# Weighing changes to a minibinder for a PadR family regulator

The target is a DNA-binding PadR family transcriptional regulator from Actinomycetes.

Target sequence: MGPHGGRRGFGGGEGGRMRRGMVPDLVLTALLDGPAHGYELMDRLERFSGGSWRPSPGSIYPLLQMFQDTGLVSSSETDGRKVFDLTGDGRDRAAERRVDAFGAGFPSDPREHSQLRTEMHQLRAAAQQVSAIASPEAVDQAVAIVKNARQALYRLLAEQ

Starting binder: SKKERKMKNKKLVKKLVELLIKQAKDPKYSNGFNKSDHEVRLWFLYFFADYLDITDEELLEILEEVKKDASPEEKEFIDYLMEEVKDEM

Predicted complex (target, then binder):
């Protein structure tokens, strides 16, 4: 297995969609939602992946230290715990290299979630195109389509 | 100038390689130079090289420079990084 092609170097996932340097950008993207303790950030990343990936402390704290040392993240102490936040430079990088957790190839069990994750990525791309170039009426129809899909998924979960 | 910025960025990437080595030795962050952590360190290397506009060729030059004064365990880690960079070129 090469440095990124289907390797388990990310601590367990077999996503196969992880690419060069993507994980640091995922962490910066997750901090766009606001400052976080290290454990809050791990929880946030787990939620972004739909539960399929949670970085270990052995992965996340070296990343945060590197970000701090290079001026992309700052830290402060709040309630006896270290809180990490993006600097101006960190916000610029995160905005420029925003990584979609669903389309980024998070390490996960590929057999159970990869098809759904791929479809969600393609859906997002299609919705963005509609929002950017379609008529207001088409945008309204697209909103209804996505809302109906969301509701159908919740009905599926309720039947389990 | 662009040349001055490239020189500064090369020095910064060199310091980042040295930081990766330092962190690999710190028990707070890892259990040394174990292979399970190597991909995280490679992620950092690629992320910062991209961020600082350092080419793969320049990155290999920096790794060779750091390797010259490295301990045997550090050389093994640097060799791992260099081989992965070469495989991606």
């Amino acid at each position: 297995m090469g440095p990124h092609g289907g390797r388990r170097g990310f601590g367990g996932g077999e996503g196969g969609r992880m690419r060069r340097g993507m994980v640091p950008d995922l962490v910066l993207t997750a901090l766009l939602d606001g400052p976080a303790h290290g454990y809050e950030l791990m929880d946030r990343l787990e939620r972004f992946s739909g539960g399929s990936w949670r970085p270990s402390p052995g992965s996340i704290y070296p990343l945060l230290q590197m970000f701090q040392d290079t001026g992309l993240v700052s830290s402060s102490e709040t309630d006896g715990r270290k809180v990490f936040d993006l600097t101006g430079d960190g916000r610029d990088r995160a905005a420029e290299r925003r990584v979609d957790a669903f389309g980024a190839g998070f390490p996960s069990d590929p057999r159970e979630h990869s098809q759904l994750r791929t479809e969600m990525h393609q859906l997002r791309a299609a919705a963005q195109q509609v929002s950017a170039i379609a008529s207001p009426e088409a945008v309204d129809q697209a909103v209804a389509i996505v809302k109906n899909a969301r509701q159908a998924l919740y009905r599926l979960l309720a039947e389990q | 100038s662009k040349k001055e910025r490239k020189m500064k960025n090369k020095k910064l990437v060199k310091k980042l390689v040295e930081l990766l080595i330092k962190q690999a030795k710190d028990p707070k962050y890892s259990n040394g130079f174990n292979k399970s952590d190597h991909e995280v360190r490679l992620w950092f290397l690629y992320f910062f090289a991209d961020y600082l506009d350092i080419t793969d060729e320049e990155l290999l030059e920096i790794l060779e420079e750091v390797k010259k004064d490295a301990s045997p365990e550090e050389k093994e880690f640097i060799d791992y990084l260099m081989e992965e960079v070469k495989d991606e070129m």

Every structure and outcome here comes from computer prediction, not laboratory measurement.

## E39M/E88H

Problem: Binder E39, in helix 2, has no steady target contact, while E88, in helix 4, rests against target H4. How does E39M/E88H compare with the starting baseline?

Solution: It is a poorer predicted binder. It cannot be placed reliably on the target, so contacts offer no explanation.

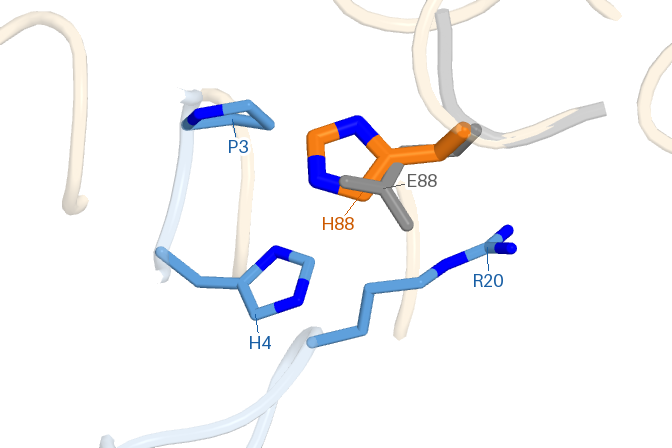
E88H overlaid on the baseline pose near target P3, H4 and R20, with the old side chain gray, the new orange and target residues blue. Here and below, any dashes link polar atoms that lie close in one sampled model; the discussion ignores those that don't recur across predictions.

## L20F/F44M/F48I

Problem: Binder L20, in helix 1, lacks a steady partner. In helix 2, F44 meets target L63, and F48 meets target M66, F67 and T70. What does L20F/F44M/F48I do?

Solution: The result is a poorer predicted binder with an uncertain pose. Removing two rings may leave this hydrophobic patch less well covered.

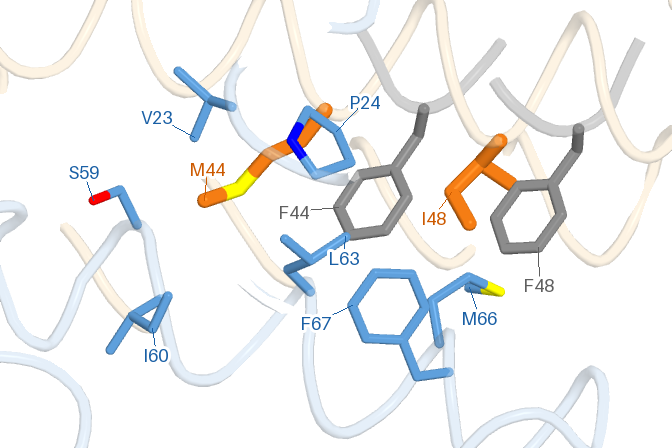
F44M/F48I near target L63, M66 and F67.

## W43N

Problem: Binder W43, in helix 2, leans on target V23. How does the smaller, polar side chain of W43N fare?

Solution: This far better predicted binder becomes the baseline. The pose shifts, and N43 hydrogen-bonds to the backbone of target R19, M22 and V23. Its compact amide can both donate and accept hydrogen bonds, probably suiting this backbone better than a bulky ring.

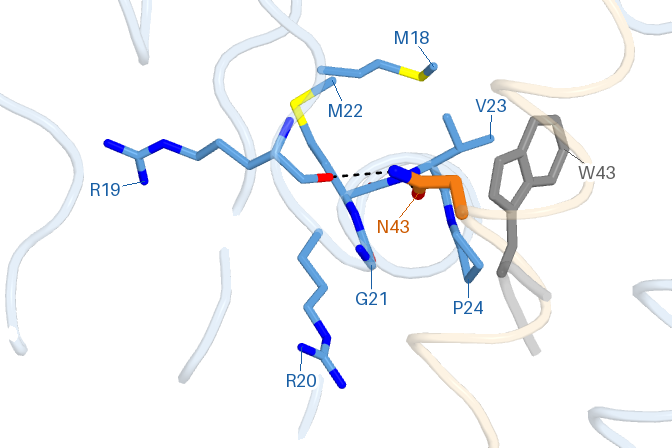
W43N beside target R19, G21, M22 and V23.

## N43L/F47I/F48I

Problem: Binder N43 bonds to the target backbone, and F48 covers the patch around target M66. F47, also in helix 2, nestles among target G21, P24, D25, L28, F67, L72 and R93. What follows from N43L/F47I/F48I?

Solution: The variant is a far poorer predicted binder, with no dependable placement. Losing the amide and either ring could all contribute.

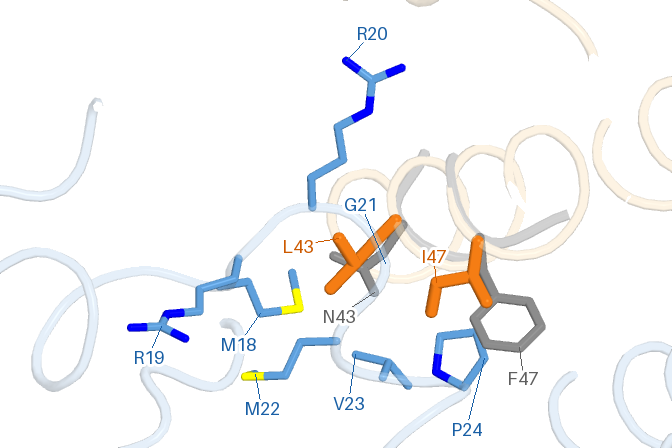
N43L/F47I overlaid on the baseline pose near target M18 through P24.

## L12N/E39W

Problem: Binder L12, in helix 1, grazes target M66, D69 and T70, while E39 brushes target M18. How does L12N/E39W compare?

Solution: It makes a poorer predicted binder. W39 settles against target M18 and V23, while N12 only skims target M66. The contacts do not clearly explain the decline.

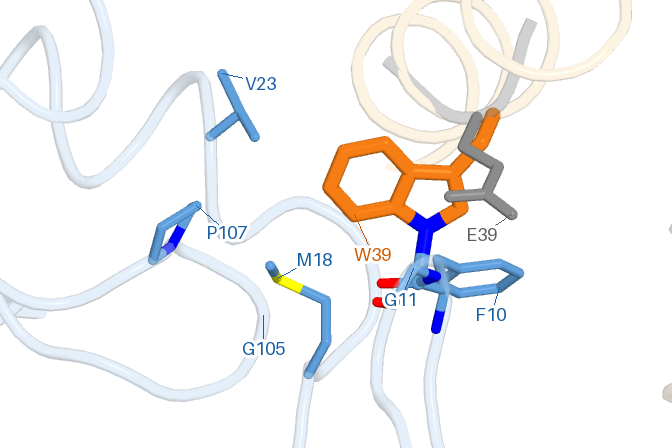
E39W near target F10, M18 and V23.

## N43M/F48I

Problem: Binder N43 engages the backbone around target M22, and F48 contacts target L63, M66, F67 and T70. What happens with N43M/F48I?

Solution: A far poorer predicted binder results, its pose unresolved. Methionine cannot reproduce the amide's hydrogen bonds, a plausible cause, though F48I may share responsibility.

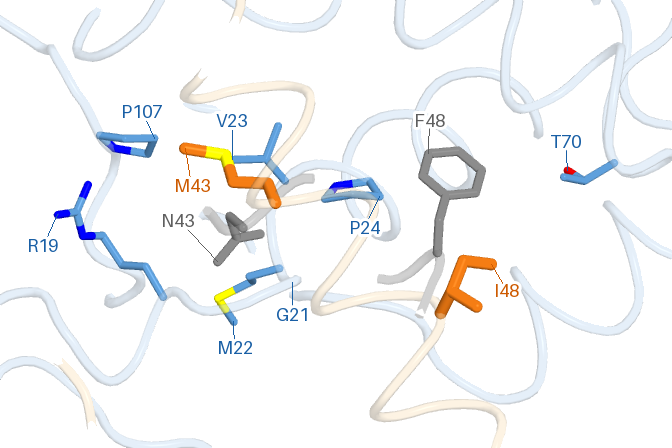
N43M/F48I near target R19, M22, V23 and T70.

## L16M/V40F/F47E

Problem: Binder L16, in helix 1, lies against target M66. In helix 2, V40 grazes target M18, and F47 fills the pocket by target F67. Where does L16M/V40F/F47E lead?

Solution: It yields a far poorer predicted binder that cannot be confidently positioned. Burying a charge in the largely nonpolar pocket may be costly.

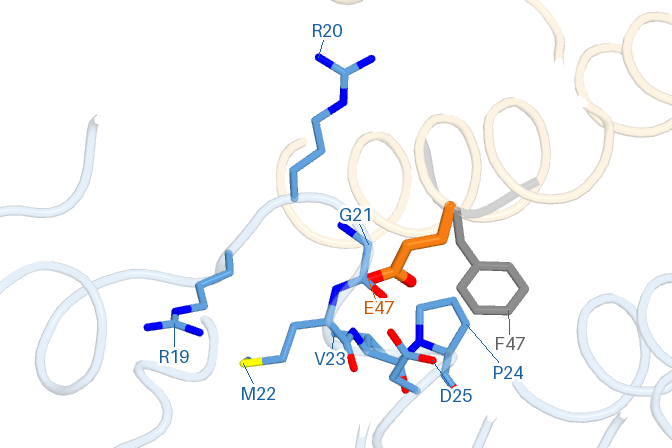
F47E overlaid on the baseline pose near target G21, P24 and D25.

## K15N/L16I/F47E

Problem: Binder K15, in helix 1, forms a salt bridge with target D69. L16 meets target M66, and F47 occupies its pocket. What about K15N/L16I/F47E?

Solution: This too is a far poorer predicted binder without a reliable pose. F47E is the shared suspect, although removing the lysine's charge may also matter.

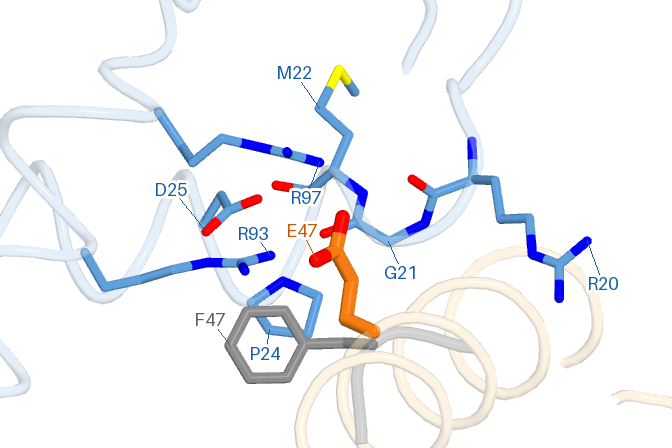
F47E overlaid on the baseline pose near target D25, R93 and R97.

## Y29T/S36I

Problem: Binder loop residue Y29 touches target G58, while S36, in helix 2, has no steady partner. What is the effect of Y29T/S36I?

Solution: It is a comparable predicted binder, so the baseline stays. T29 still touches target G58 and adds a backbone hydrogen bond with target S56, without evident benefit. I36 remains unengaged.

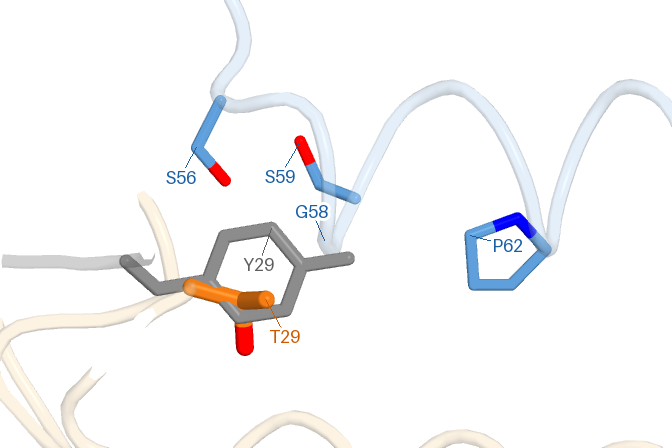
Y29T near target S56, G58 and S59.

## F47W

Problem: Binder F47 sits in the pocket that includes target P24, D25, F67 and L72. How does the larger ring of F47W fare?

Solution: The variant is a far poorer predicted binder. W47 keeps the same neighbors and even hydrogen-bonds to target D25, so contacts alone do not explain this. The pocket may be too tight for tryptophan.

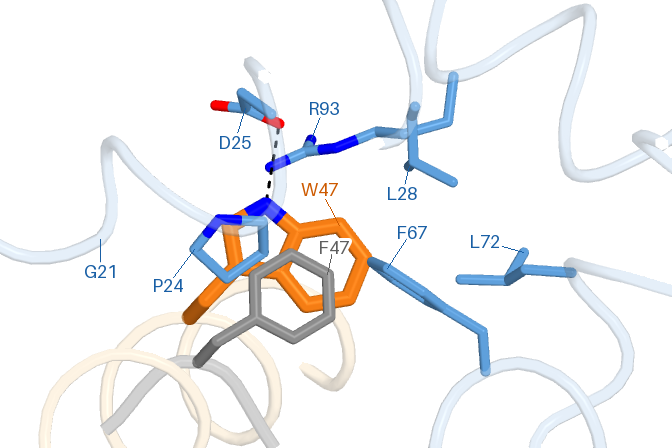
F47W among target P24, D25, F67, L72 and R93.

## Y29F/S30N/D87N

Problem: Binder Y29 touches target G58. Neither loop residue S30 nor D87, in helix 4, steadily contacts the target. What does Y29F/S30N/D87N bring?

Solution: Predicted binding is about the same, and the changes are not kept. F29 rests on target P57 and G58, suggesting that the tyrosine hydroxyl is dispensable.

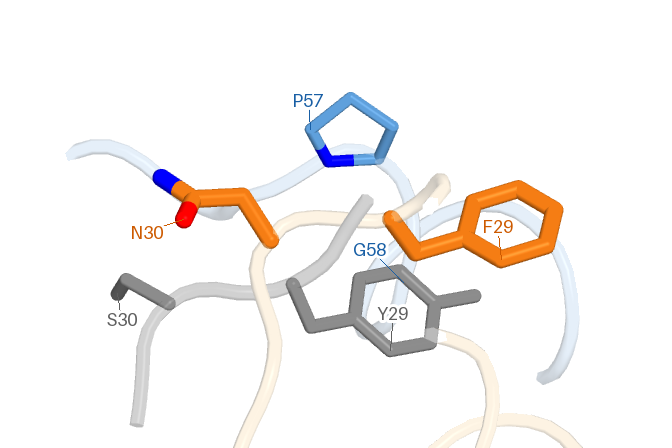
Y29F/S30N near target P57 and G58, with the old binder overlaid on the new pose.

## F47Y/F48Y/L52I

Problem: Binder F47 and F48 both contact target F67, and L52, further along helix 2, meets target T70. How does F47Y/F48Y/L52I perform?

Solution: It is a far poorer predicted binder, and its placement is uncertain. The added hydroxyls may be hard to bury, but their effect cannot be separated from that of L52I.

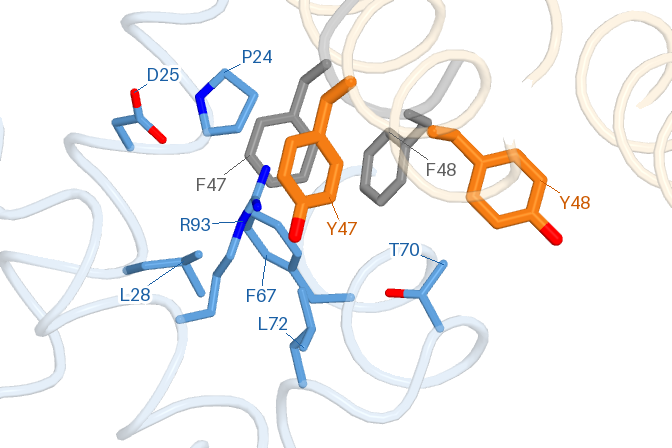
F47Y/F48Y near target D25, F67, T70 and L72.

## L12K/F44I

Problem: Binder L12 skims target M66, D69 and T70, while F44 presses against target V23, P24 and L63. What comes of L12K/F44I?

Solution: A better predicted binder emerges, and both changes enter the baseline. I44 contacts target P24, S59 and L63, while K12 only brushes target M66 and D69. Binder D37 gains a hydrogen bond to target S56, and V40 reaches target W53. The smaller isoleucine may let helix 2 seat better, though neither change is tested alone.

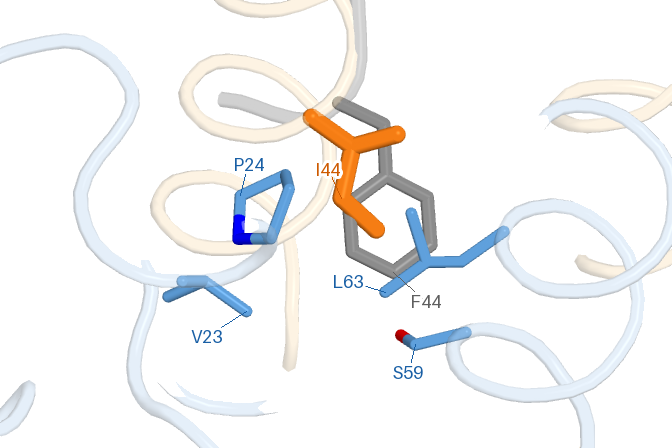
F44I among target V23, P24, S59 and L63.

## D87E

Problem: Binder D87 has no lasting target contact. What does lengthening it with D87E do?

Solution: The predicted binder is neither better nor poorer, and the baseline stands. E87 also finds no steady partner. Binder D37 loses its bond to target S56, at no apparent cost.

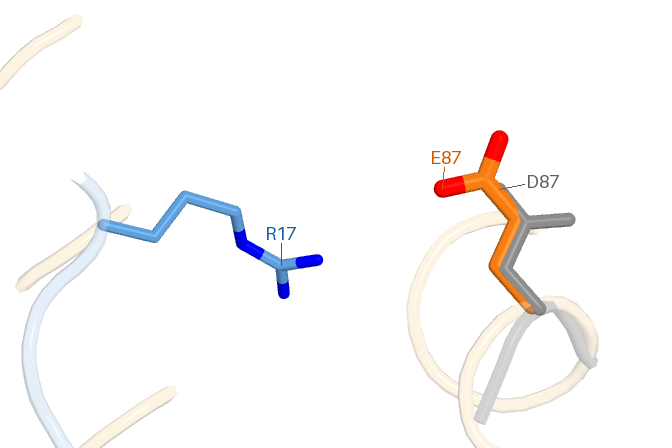
D87E shown with target R17.

## Y29S/N43V

Problem: Binder Y29 now touches target P57, and N43 bonds to the backbone of target R19, M22 and V23. How does Y29S/N43V compare?

Solution: It gives a far poorer predicted binder. S29 makes a backbone hydrogen bond with target G58, but V43 merely touches target V23. Since position 29 tolerates other changes, losing the amide is the likelier cause.

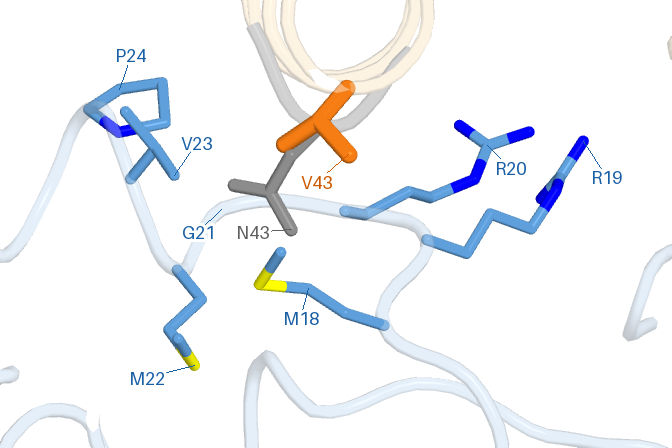
N43V beside target R19, M22 and V23.

## Q23Y/D37E/D87E

Problem: Binder Q23, in helix 1, meets target G58 and P62. D37, in helix 2, hydrogen-bonds to target S56, and D87 is unengaged. What happens with Q23Y/D37E/D87E?

Solution: This is a better predicted binder, and all three changes carry forward. Y23 adds contact with target Y61, and E37 bonds to both target S56 and S59. Because D87E alone makes little difference, the broad ring, the longer reach of E37, or both probably account for the gain.

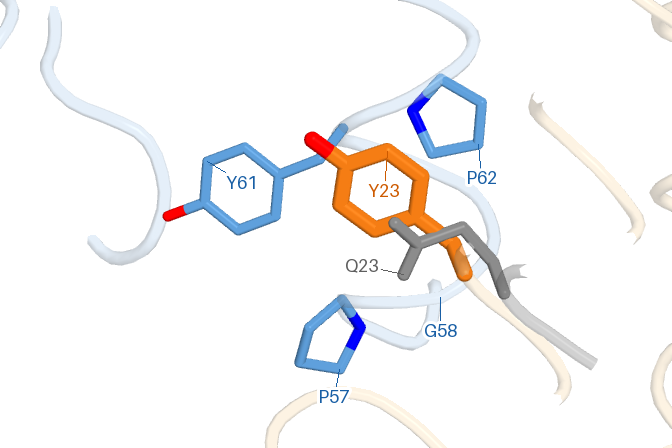
Q23Y near target G58, Y61 and P62.

## R5E/K12L/E39K

Problem: Binder R5, in helix 1, lacks a steady partner. K12 grazes target M66, D69 and T70, and E39 brushes target R8, G9, F10 and M18. How do the altered charges of R5E/K12L/E39K play out?

Solution: The variant is a similar predicted binder and is not kept. E5 stays unengaged, and L12 and K39 make only glancing contacts, probably too peripheral for charge to matter much.

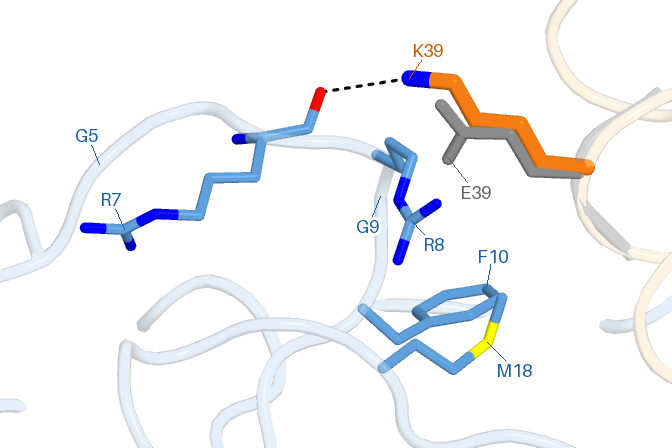
E39K near target R8, F10 and M18.

## What this target wants

The best design carries L12K/Q23Y/D37E/W43N/F44I/D87E and is a far better predicted binder than the start, with a confidently modelled interface.

Final binder: SKKERKMKNKKKVKKLVELLIKYAKDPKYSNGFNKSEHEVRLNILYFFADYLDITDEELLEILEEVKKDASPEEKEFIDYLMEEVKEEM

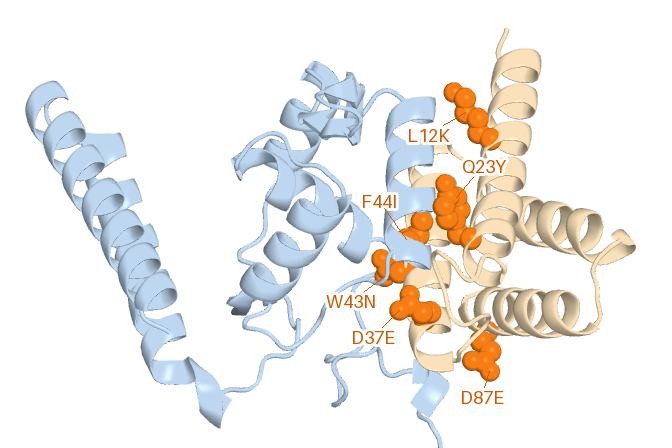
The final complex, with the target pale blue, the binder pale orange and side chains that differ from the start as orange spheres.

The predictions favor an interface built on binder helix 2. They call for asparagine at 43 to hydrogen-bond with the target backbone, and phenylalanine at 47 for the pocket lined by target P24, F67 and L72. Evidence from combined changes also supports phenylalanine at 48 over target M66, isoleucine at 44 against target L63, glutamate at 37 reaching target S56 and S59, and tyrosine at 23 beside target Y61.

Around this core, binder L16 and L19 cover target M66. Modelled salt bridges link binder K15 to target D69, binder D50 and D56 to target R20, and binder E84 to target R17.

Binder positions 29 and 87 appear tolerant. The predictions argue against hydrophobic side chains at 43 and tryptophan at 47 and, less directly, against putting glutamate at 47 or replacing either F47 or F48 with isoleucine or tyrosine.